User: The target is an N-acetyltransferase from Chloroflexota, and the site mixes hydrophobic side chains with charged ones, many on loops. How can a helical minibinder cover the greasy parts without stranding a charge away from water?

Target sequence: MANKPLTLRPYTPADQPACLAIFESNTPKYFHPTERLDFEQFLEKLPCPFFVVEMQEQIVGCGGYGTKPEGIIVLVWGMVHRNLHRQGIGTFLLQERIKIILQKTLATRVIVHTSQHSQDFFIRFGFRQTDFKPNYYAPGLHCVEMELALHSE

Starting binder: MSEEEKLEKQVEFVEELLEKVDRLAERFAEVAIRRVKSGELTVEEALDLYRASKEEVIEEAVELFRAFEGSGGDSSIDELWDKYLRKRRD

Computed backbone of the complex, before any changes:
């Protein structure tokens, strides 16, 4: 649980420097530096809903979601500043994204592609592993595909 | 590849794509009705979500067709979708 109030709001282009700083704080363990260009291009195009988490008027995390043609939601670019991990911010970001997905879509499944380092976090929220691709992002940085069912039936 | 063969591939791709969109719209209707019956959504909320969800899927289908054209017509829906997923991690 976070010790201070958190809010989620839509990303704006003015937030880009803070989001890139958060990205860099999570390299190389959670994201590889070569992924920076992909994240920059994502933020410039902004192809899907994307949000920032604020704590005491500072941006401490970000993340969004996108849609696949088969009605599946994919979580995208979710991260919390490295120095602020394990303070409930990641939980807040995930739970708020799921809440919005339920409010804004009729999706039945949520998929995430993440590193092996974040796998246990998602397991705690009911995601289960569906695939594993060794060294997918970089040597020693694996892709774990995980899925959450939203409506049980 | 001849122009006739290129057109045939485009038609096959669009036919498969539209079939997926149609099946998905049916799934959206099923979910919307279930959530109304459970009390999670009002009828008005369900209709709004149905419309919004269909609009989003149609937009994604158009982007997939554009990617198909950019590949020279040699990529399947699944191949294009896998490429899309490689750039959208969490």
């Amino acid at each position: 649980m976070a010790n201070k109030p958190l809010t989620l709001r839509p990303y704006t282009p003015a937030d880009q420097p803070a989001c890139l700083a958060i990205f860099e704080s999570n390299t190389p363990k959670y994201f590889h530096p070569t992924e920076r260009l992909d994240f920059e291009q994502f933020l410039e195009k902004l192809p899907c809903p994307f949000f920032v988490v604020e704590m005491q008027e500072q941006i401490v995390g970000c993340g969004g979601y996108g849609t696949k043609p088969e009605g599946i939601i994919v979580l995208v670019w979710g991260m919390v500043h490295r120095n602020l991990h394990r303070q409930g911010i990641g939980t807040f970001l995930l739970q708020e994204r799921i809440k919005i997905i339920l409010q804004k879509t009729l999706a039945t499944r949520v998929i995430v592609h993440t590193s092996q380092h974040s796998q246990d976090f998602f397991i705690r929220f009911g995601f289960r592993q569906t695939d594993f691709k060794p060294n997918y992002y970089a040597p020693g940085l694996h892709c774990v595909e995980m899925e959450l069912a939203l409506h049980s039936e | 590849m001849s122009e006739e063969e290129k057109l045939e591939k485009q038609v096959e791709f669009v036919e498969e794509l539209l079939e997926k969109v149609d099946r998905l719209a049916e799934r959206f209707a099923e979910v919307a009705i279930r959530r109304v019956k459970s009390g999670e959504l009002t009828v008005e909320e369900a209709l709004d979500l149905y419309r919004a969800s269909k609009e989003e899927v149609i937009e994604e289908a158009v982007e997939l067709f554009r990617a198909f054209e950019g590949s020279g017509g040699d990529s399947s829906i699944d191949e294009l979708w896998d490429k899309y997923l490689r750039k959208r991690r969490d």

Model: We can compare each step with the parent sequence, meaning the best design so far. All structures and outcomes here are computed, and none has been checked by experiment.

User: The first step makes the binder replacements Arg35Glu and Glu40Tyr. What happens?

Model: Arg35 is in helix 1 and Glu40 in a loop, but the starting binder has no reliable placement, so their partners are unknown. The variant scores below the parent sequence. Its placement is also uncertain, leaving no contacts to explain the drop.

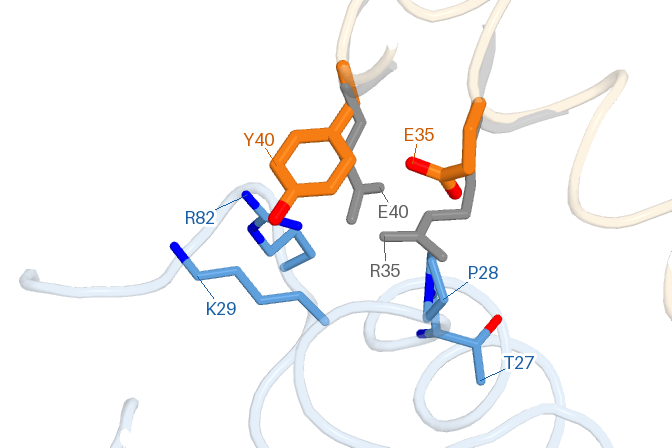
Arg35Glu and Glu40Tyr near target Thr27, Pro28, Lys29 and Arg82, with the old binder laid onto the new pose, old side chains gray, new ones orange and target residues blue. Throughout, dashed lines are the polar contacts of just the one model drawn; a bond that most other predictions lack is treated as absent in the text.

User: What about Leu49Ser?

Model: Leu49, in helix 2, has no assignable partner either. Serine scores below leucine, and the binder still lacks a dependable pose, so the cause is unclear.

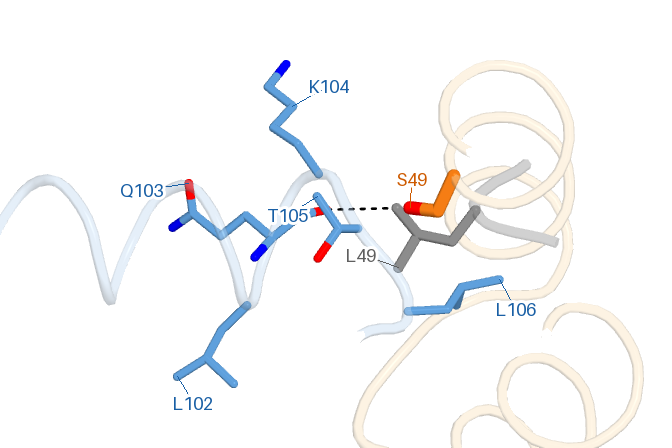
Leu49Ser beside the target stretch from Leu102 to Leu106.

User: And Arg35Phe?

Model: This trades the helix 1 charge, its contacts still unknown, for an aromatic ring. It scores below the parent sequence, again without a trustworthy placement.

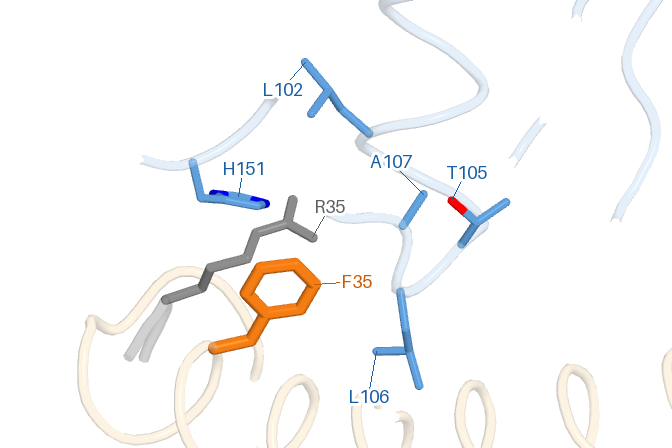
Arg35Phe with target Leu102, Leu106 and His151.

User: How do Ser38Arg and Asp90Arg fare?

Model: Ser38 in helix 1 and Asp90 at the tip of the tail have no known partners. The pair scores above the parent sequence and is carried forward. A credible pose appears: Arg38 grazes target His151 and Ser152, while Arg90 forms a salt bridge with target Glu35, packs against Phe31, Trp77 and Tyr137, and hydrogen-bonds to the backbones of Tyr30 and Trp77. Arginine plausibly suits that acidic, aromatic patch better than aspartate, though neither replacement is tested alone.

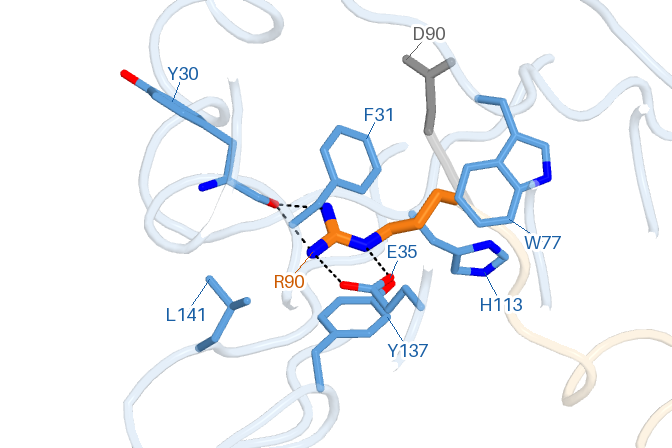
Asp90Arg among target Tyr30, Phe31, Glu35, Trp77 and Tyr137.

User: What comes of Arg35Leu with Leu49Tyr?

Model: Binder Arg35 hydrogen-bonds to the backbone of target Leu102 and rests on His151, while Leu49 lies against target Lys104 and Leu106. The result scores below the parent sequence. The pose becomes uncertain, perhaps because leucine cannot make that hydrogen bond or tyrosine is too bulky.

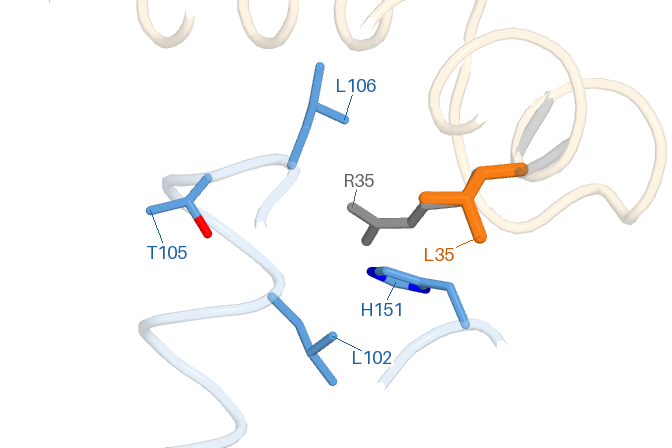
Arg35Leu, laid onto the earlier pose, near target Leu102, Leu106 and His151.

User: And Val31Gln alone?

Model: Val31, in helix 1, sits against target His151. Glutamine scores below valine. The binder can no longer be placed reliably, suggesting that a compact hydrophobic group fits here better than a long polar one.

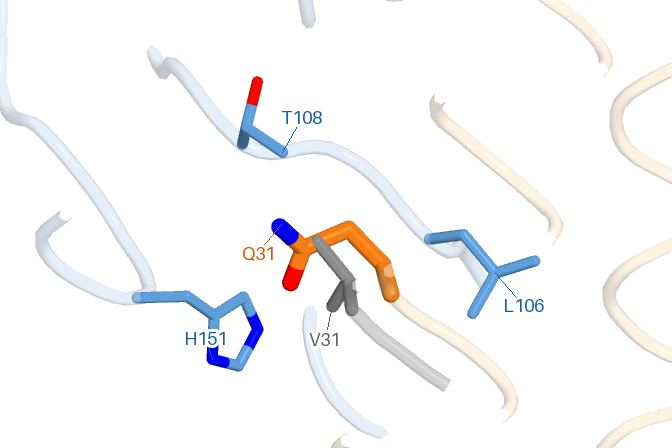
Val31Gln with target Leu106, Thr108 and His151.

User: What about Phe28Tyr, Leu85Trp and Arg90Met together?

Model: Phe28 in helix 1 touches target Leu106, Leu85 in helix 3 touches target Lys68, and Arg90 holds its salt bridge. The variant scores about level with the parent sequence, which stays. In a shifted pose, Tyr28 keeps Leu106, Trp85 adds target Gly66, Val74 and Val76, and Met90 meets target Phe31, Gly78 and Thr114. Extra packing may offset the lost salt bridge.

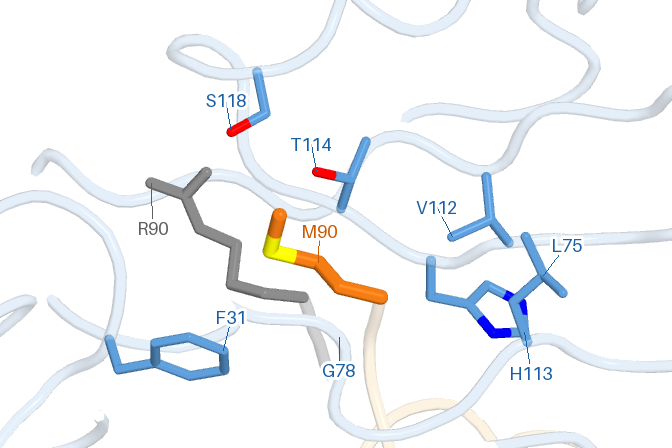
Arg90Met near target Phe31, Gly78, His113 and Thr114, with the old binder laid onto the new pose.

User: How does Ala32Glu do?

Model: Ala32, in helix 1, lies against target Leu106. This step scores far below the parent sequence. No dependable pose remains, probably because a larger, charged side chain is pushed against a hydrophobic one.

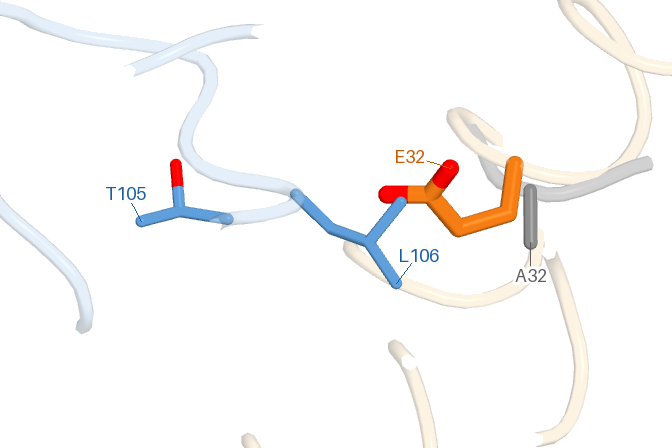
Ala32Glu, laid onto the earlier pose, beside target Thr105 and Leu106.

User: And Arg35Glu with Arg88Leu?

Model: Arg35 contacts target Leu102 and His151. In the tail, Arg88 forms salt bridges with target Asp131 and Glu145 and touches His113 and Tyr136. The pair scores far below the parent sequence, and its placement is uncertain. Losing either arginine's polar contacts could be responsible.

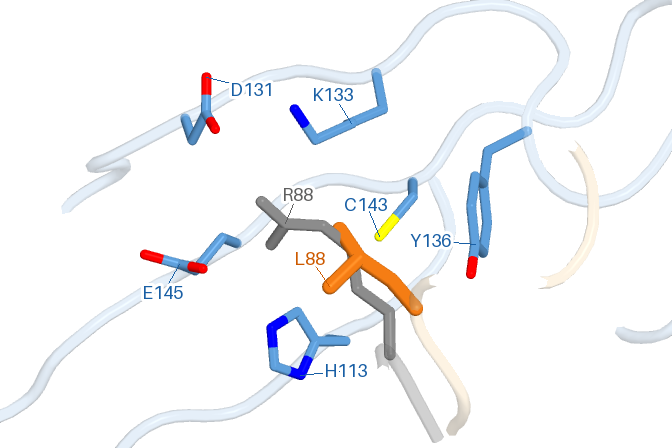
Arg88Leu with target His113, Asp131, Tyr136 and Glu145.

User: What do Glu56Val and Arg89Ala do?

Model: Glu56, in helix 2, hydrogen-bonds to target Thr67, and the backbone of Arg89 to target His113. The outcome is essentially unchanged, so neither replacement is kept. Val56 still touches Thr67, and Ala89 brushes target Val76. Binder Glu60 takes over the bond to Thr67, which may compensate.

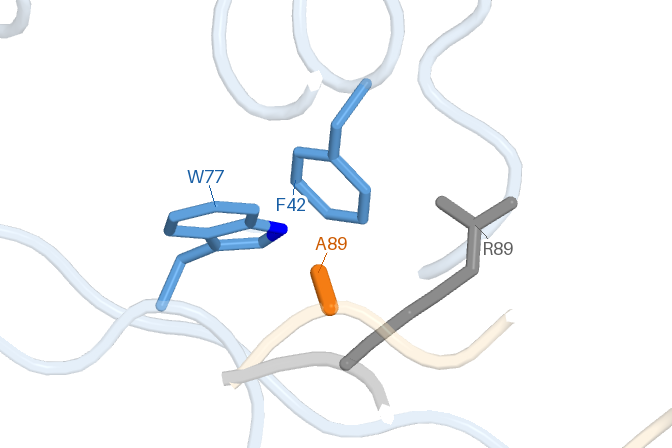
Arg89Ala with target Phe42 and Trp77.

User: What about Lys20Arg?

Model: Lys20, in helix 1, makes no lasting contact. Arginine scores above it and joins the parent sequence. It forms a salt bridge with target Glu70, likely because its broad guanidinium group reaches the carboxylate more readily than lysine's amine does.

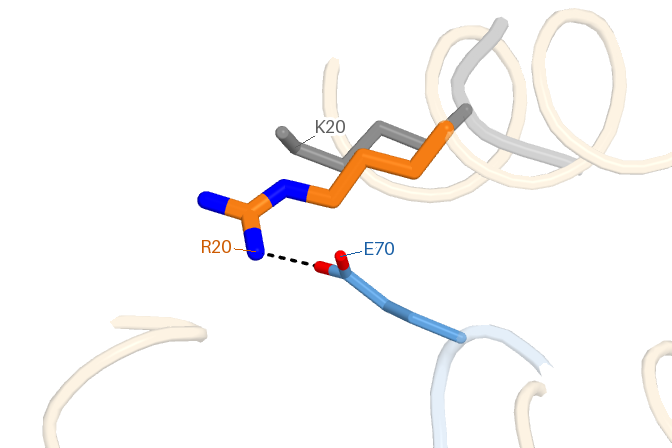
Lys20Arg with target Glu70.

User: And Leu24Ala, Val62Lys and Lys87Arg?

Model: Leu24, in helix 1, presses on target Glu70 and Gly71, while Val62 in helix 2 and Lys87 in the tail have no regular partners. The trio scores far above the parent sequence and is adopted. Ala24 still touches Glu70, Lys62 stays free, and Arg87 pairs with target Asp38. Binder Leu17, Arg20 and Phe28 gain packing against target Pro69, Glu70 and Gly71, respectively. The smaller alanine may let helix 1 settle onto that loop, but the credit cannot be divided.

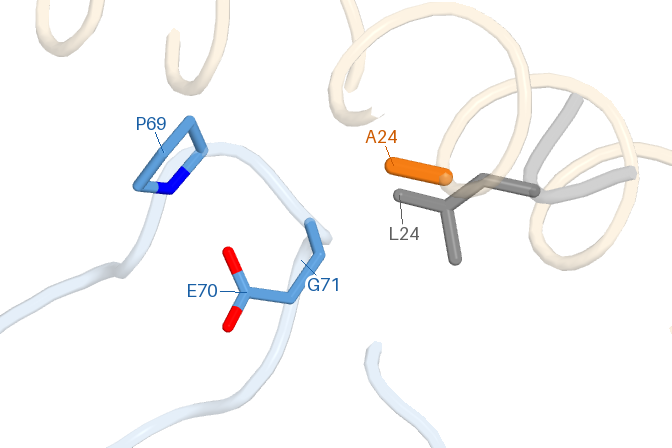
Leu24Ala beside target Pro69, Glu70 and Gly71.

User: How about Leu17Val, Arg35Lys and Leu49Asn?

Model: Leu17 covers target Pro69, Arg35 target His151, and Leu49 target Lys104 and Leu106. This combination scores far below the parent sequence. Val17 loses Pro69, Asn49 keeps only Leu106, and Lys35 trades His151 for a hydrogen bond to the backbone of target Leu102. Binder Arg87 also loses its salt bridge. Thinner hydrophobic packing is a likely contributor.

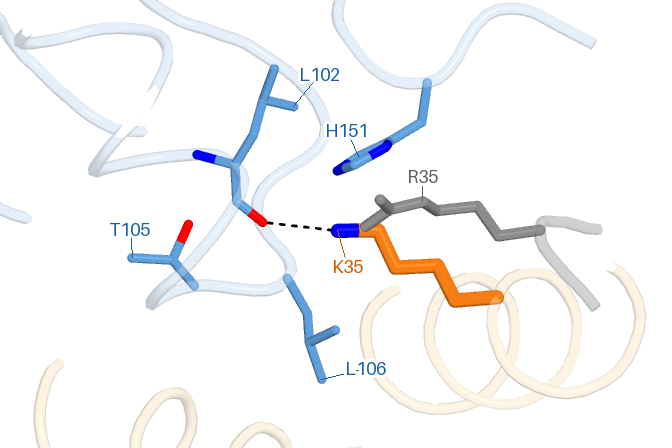
Arg35Lys with target Leu102, Leu106 and His151.

User: What does Trp81Phe do?

Model: Trp81, in helix 3, lies on target Lys68 and Val74. Phenylalanine scores above tryptophan and is kept. It retains both partners and adds target Thr67, so the smaller ring seems to fit these strands more neatly.

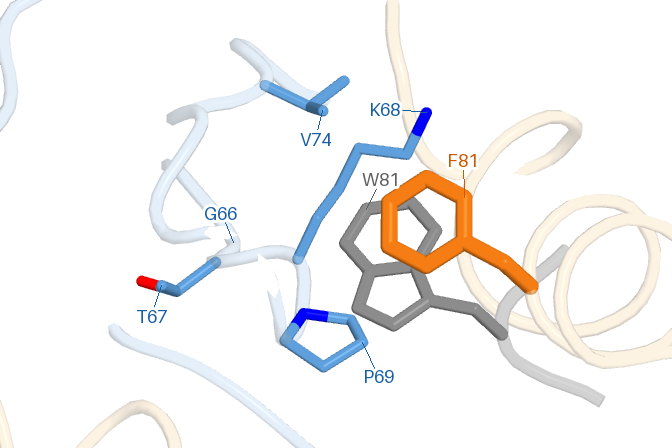
Trp81Phe with target Thr67, Lys68 and Val74.

User: And Glu63Lys with Tyr84Arg?

Model: Glu63 in helix 2 skims target Lys45, and Tyr84 in helix 3 packs against it. Scoring above the parent sequence, the pair is carried forward. Both new residues only graze target Pro47, which explains little. The benefit may be indirect: binder Leu85 gains packing with target Cys48 and a backbone hydrogen bond to Trp77, although binder Ala32 leaves target Leu106.

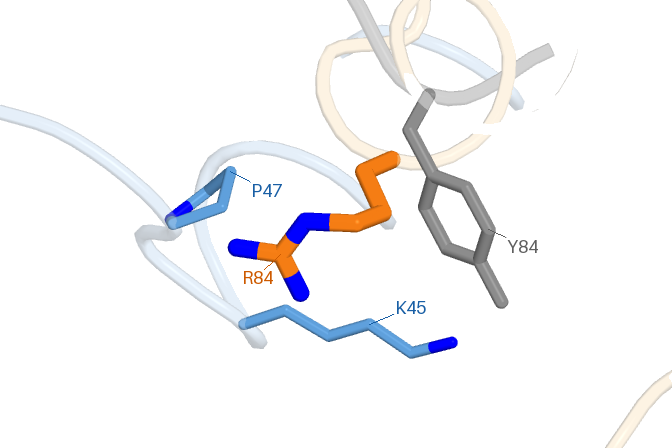
Tyr84Arg with target Lys45 and Pro47.

User: What about Val21Ile?

Model: Val21, in helix 1, only just reaches target Pro69. The two versions score about alike, and valine stays. Isoleucine's contact is equally faint, so its extra carbon apparently covers little.

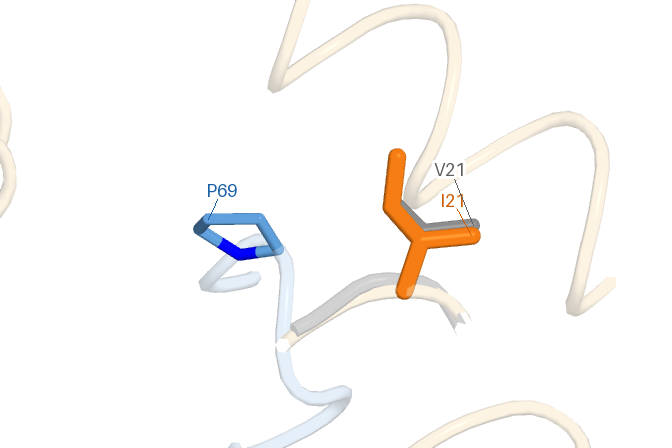
Val21Ile with target Pro69.

User: How do Arg27Glu and Arg88Glu fare?

Model: Arg27, in helix 1, hydrogen-bonds to target Thr108, and Arg88 now rests on target Tyr137. The double charge reversal scores below the parent sequence. Yet Glu27 keeps the bond, and Glu88 pairs with target Arg97 while packing among Leu75, Val76, Val112 and Phe122. The contacts do not explain the drop, though burying a carboxylate could cost more than it returns.

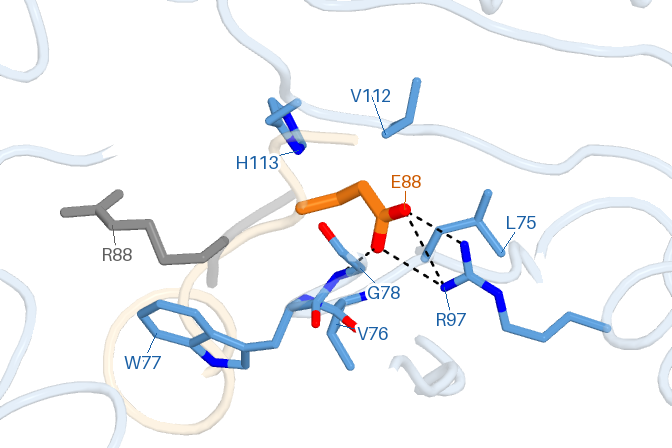
Arg88Glu among target Leu75, Val76, Gly78, Arg97 and Val112.

User: And Leu7Glu with Leu85Met?

Model: Leu7, in helix 1, has no stable partner, while Leu85 covers target Pro47, Cys48 and Val76. The step roughly ties with the parent sequence and is not adopted. Glu7 stays free and Met85 reproduces leucine's contacts, suggesting that either hydrophobic side chain serves.

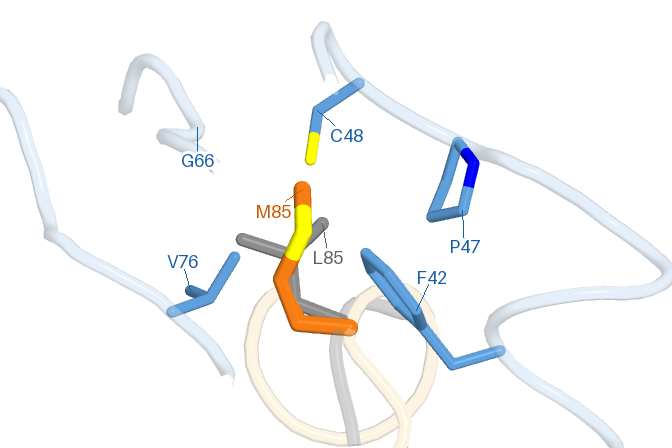
Leu85Met with target Pro47, Cys48 and Val76.

User: Which design is best overall?

Model: The one carrying Lys20Arg, Leu24Ala, Ser38Arg, Val62Lys, Glu63Lys, Trp81Phe, Tyr84Arg, Lys87Arg and Asp90Arg. It scores far above the start, with a confidently predicted interface.

Final binder: MSEEEKLEKQVEFVEELLERVDRAAERFAEVAIRRVKRGELTVEEALDLYRASKEEVIEEAKKLFRAFEGSGGDSSIDELFDKRLRRRRR

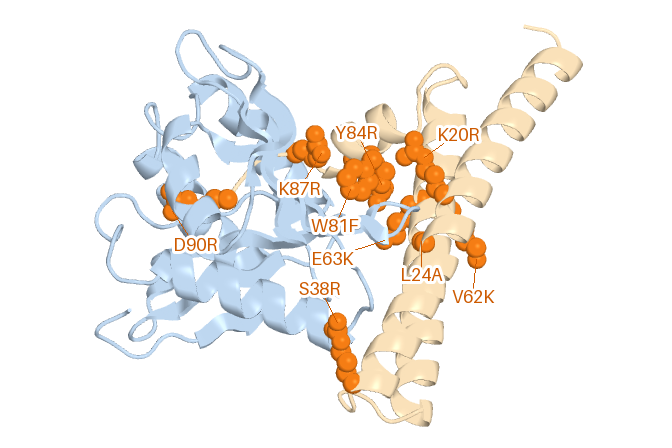
The whole final complex, with the target pale blue, the binder pale orange and side chains that differ from the start as orange spheres.

User: So what does this target want from a binder?

Model: The predictions favor a close fit around the target's Pro69 to Gly71 loop, with binder Leu17, Val57 and Leu64 on the proline, Arg20 paired with Glu70, and probably a small residue at position 24. They also favor hydrophobic cover for target Leu106, from binder Phe28, Val31 and Leu49, bordered by arginines at 27, 34, 35 and 38. On helix 3, phenylalanine is preferred to tryptophan at 81, and position 85 appears to accept several hydrophobic shapes.

An arginine-rich tail seems to suit the area around target Glu35, Asp38 and Tyr137. Its exact pairings are less certain, since binder Arg89 ends up with the Glu35 salt bridge first made by Arg90.

The predictions disfavor glutamine at binder position 31 and glutamate at 32. Every variant replacing Arg35, Leu49 or Arg88 also scores below its parent sequence, though mostly alongside other replacements, so those residues are best left in place.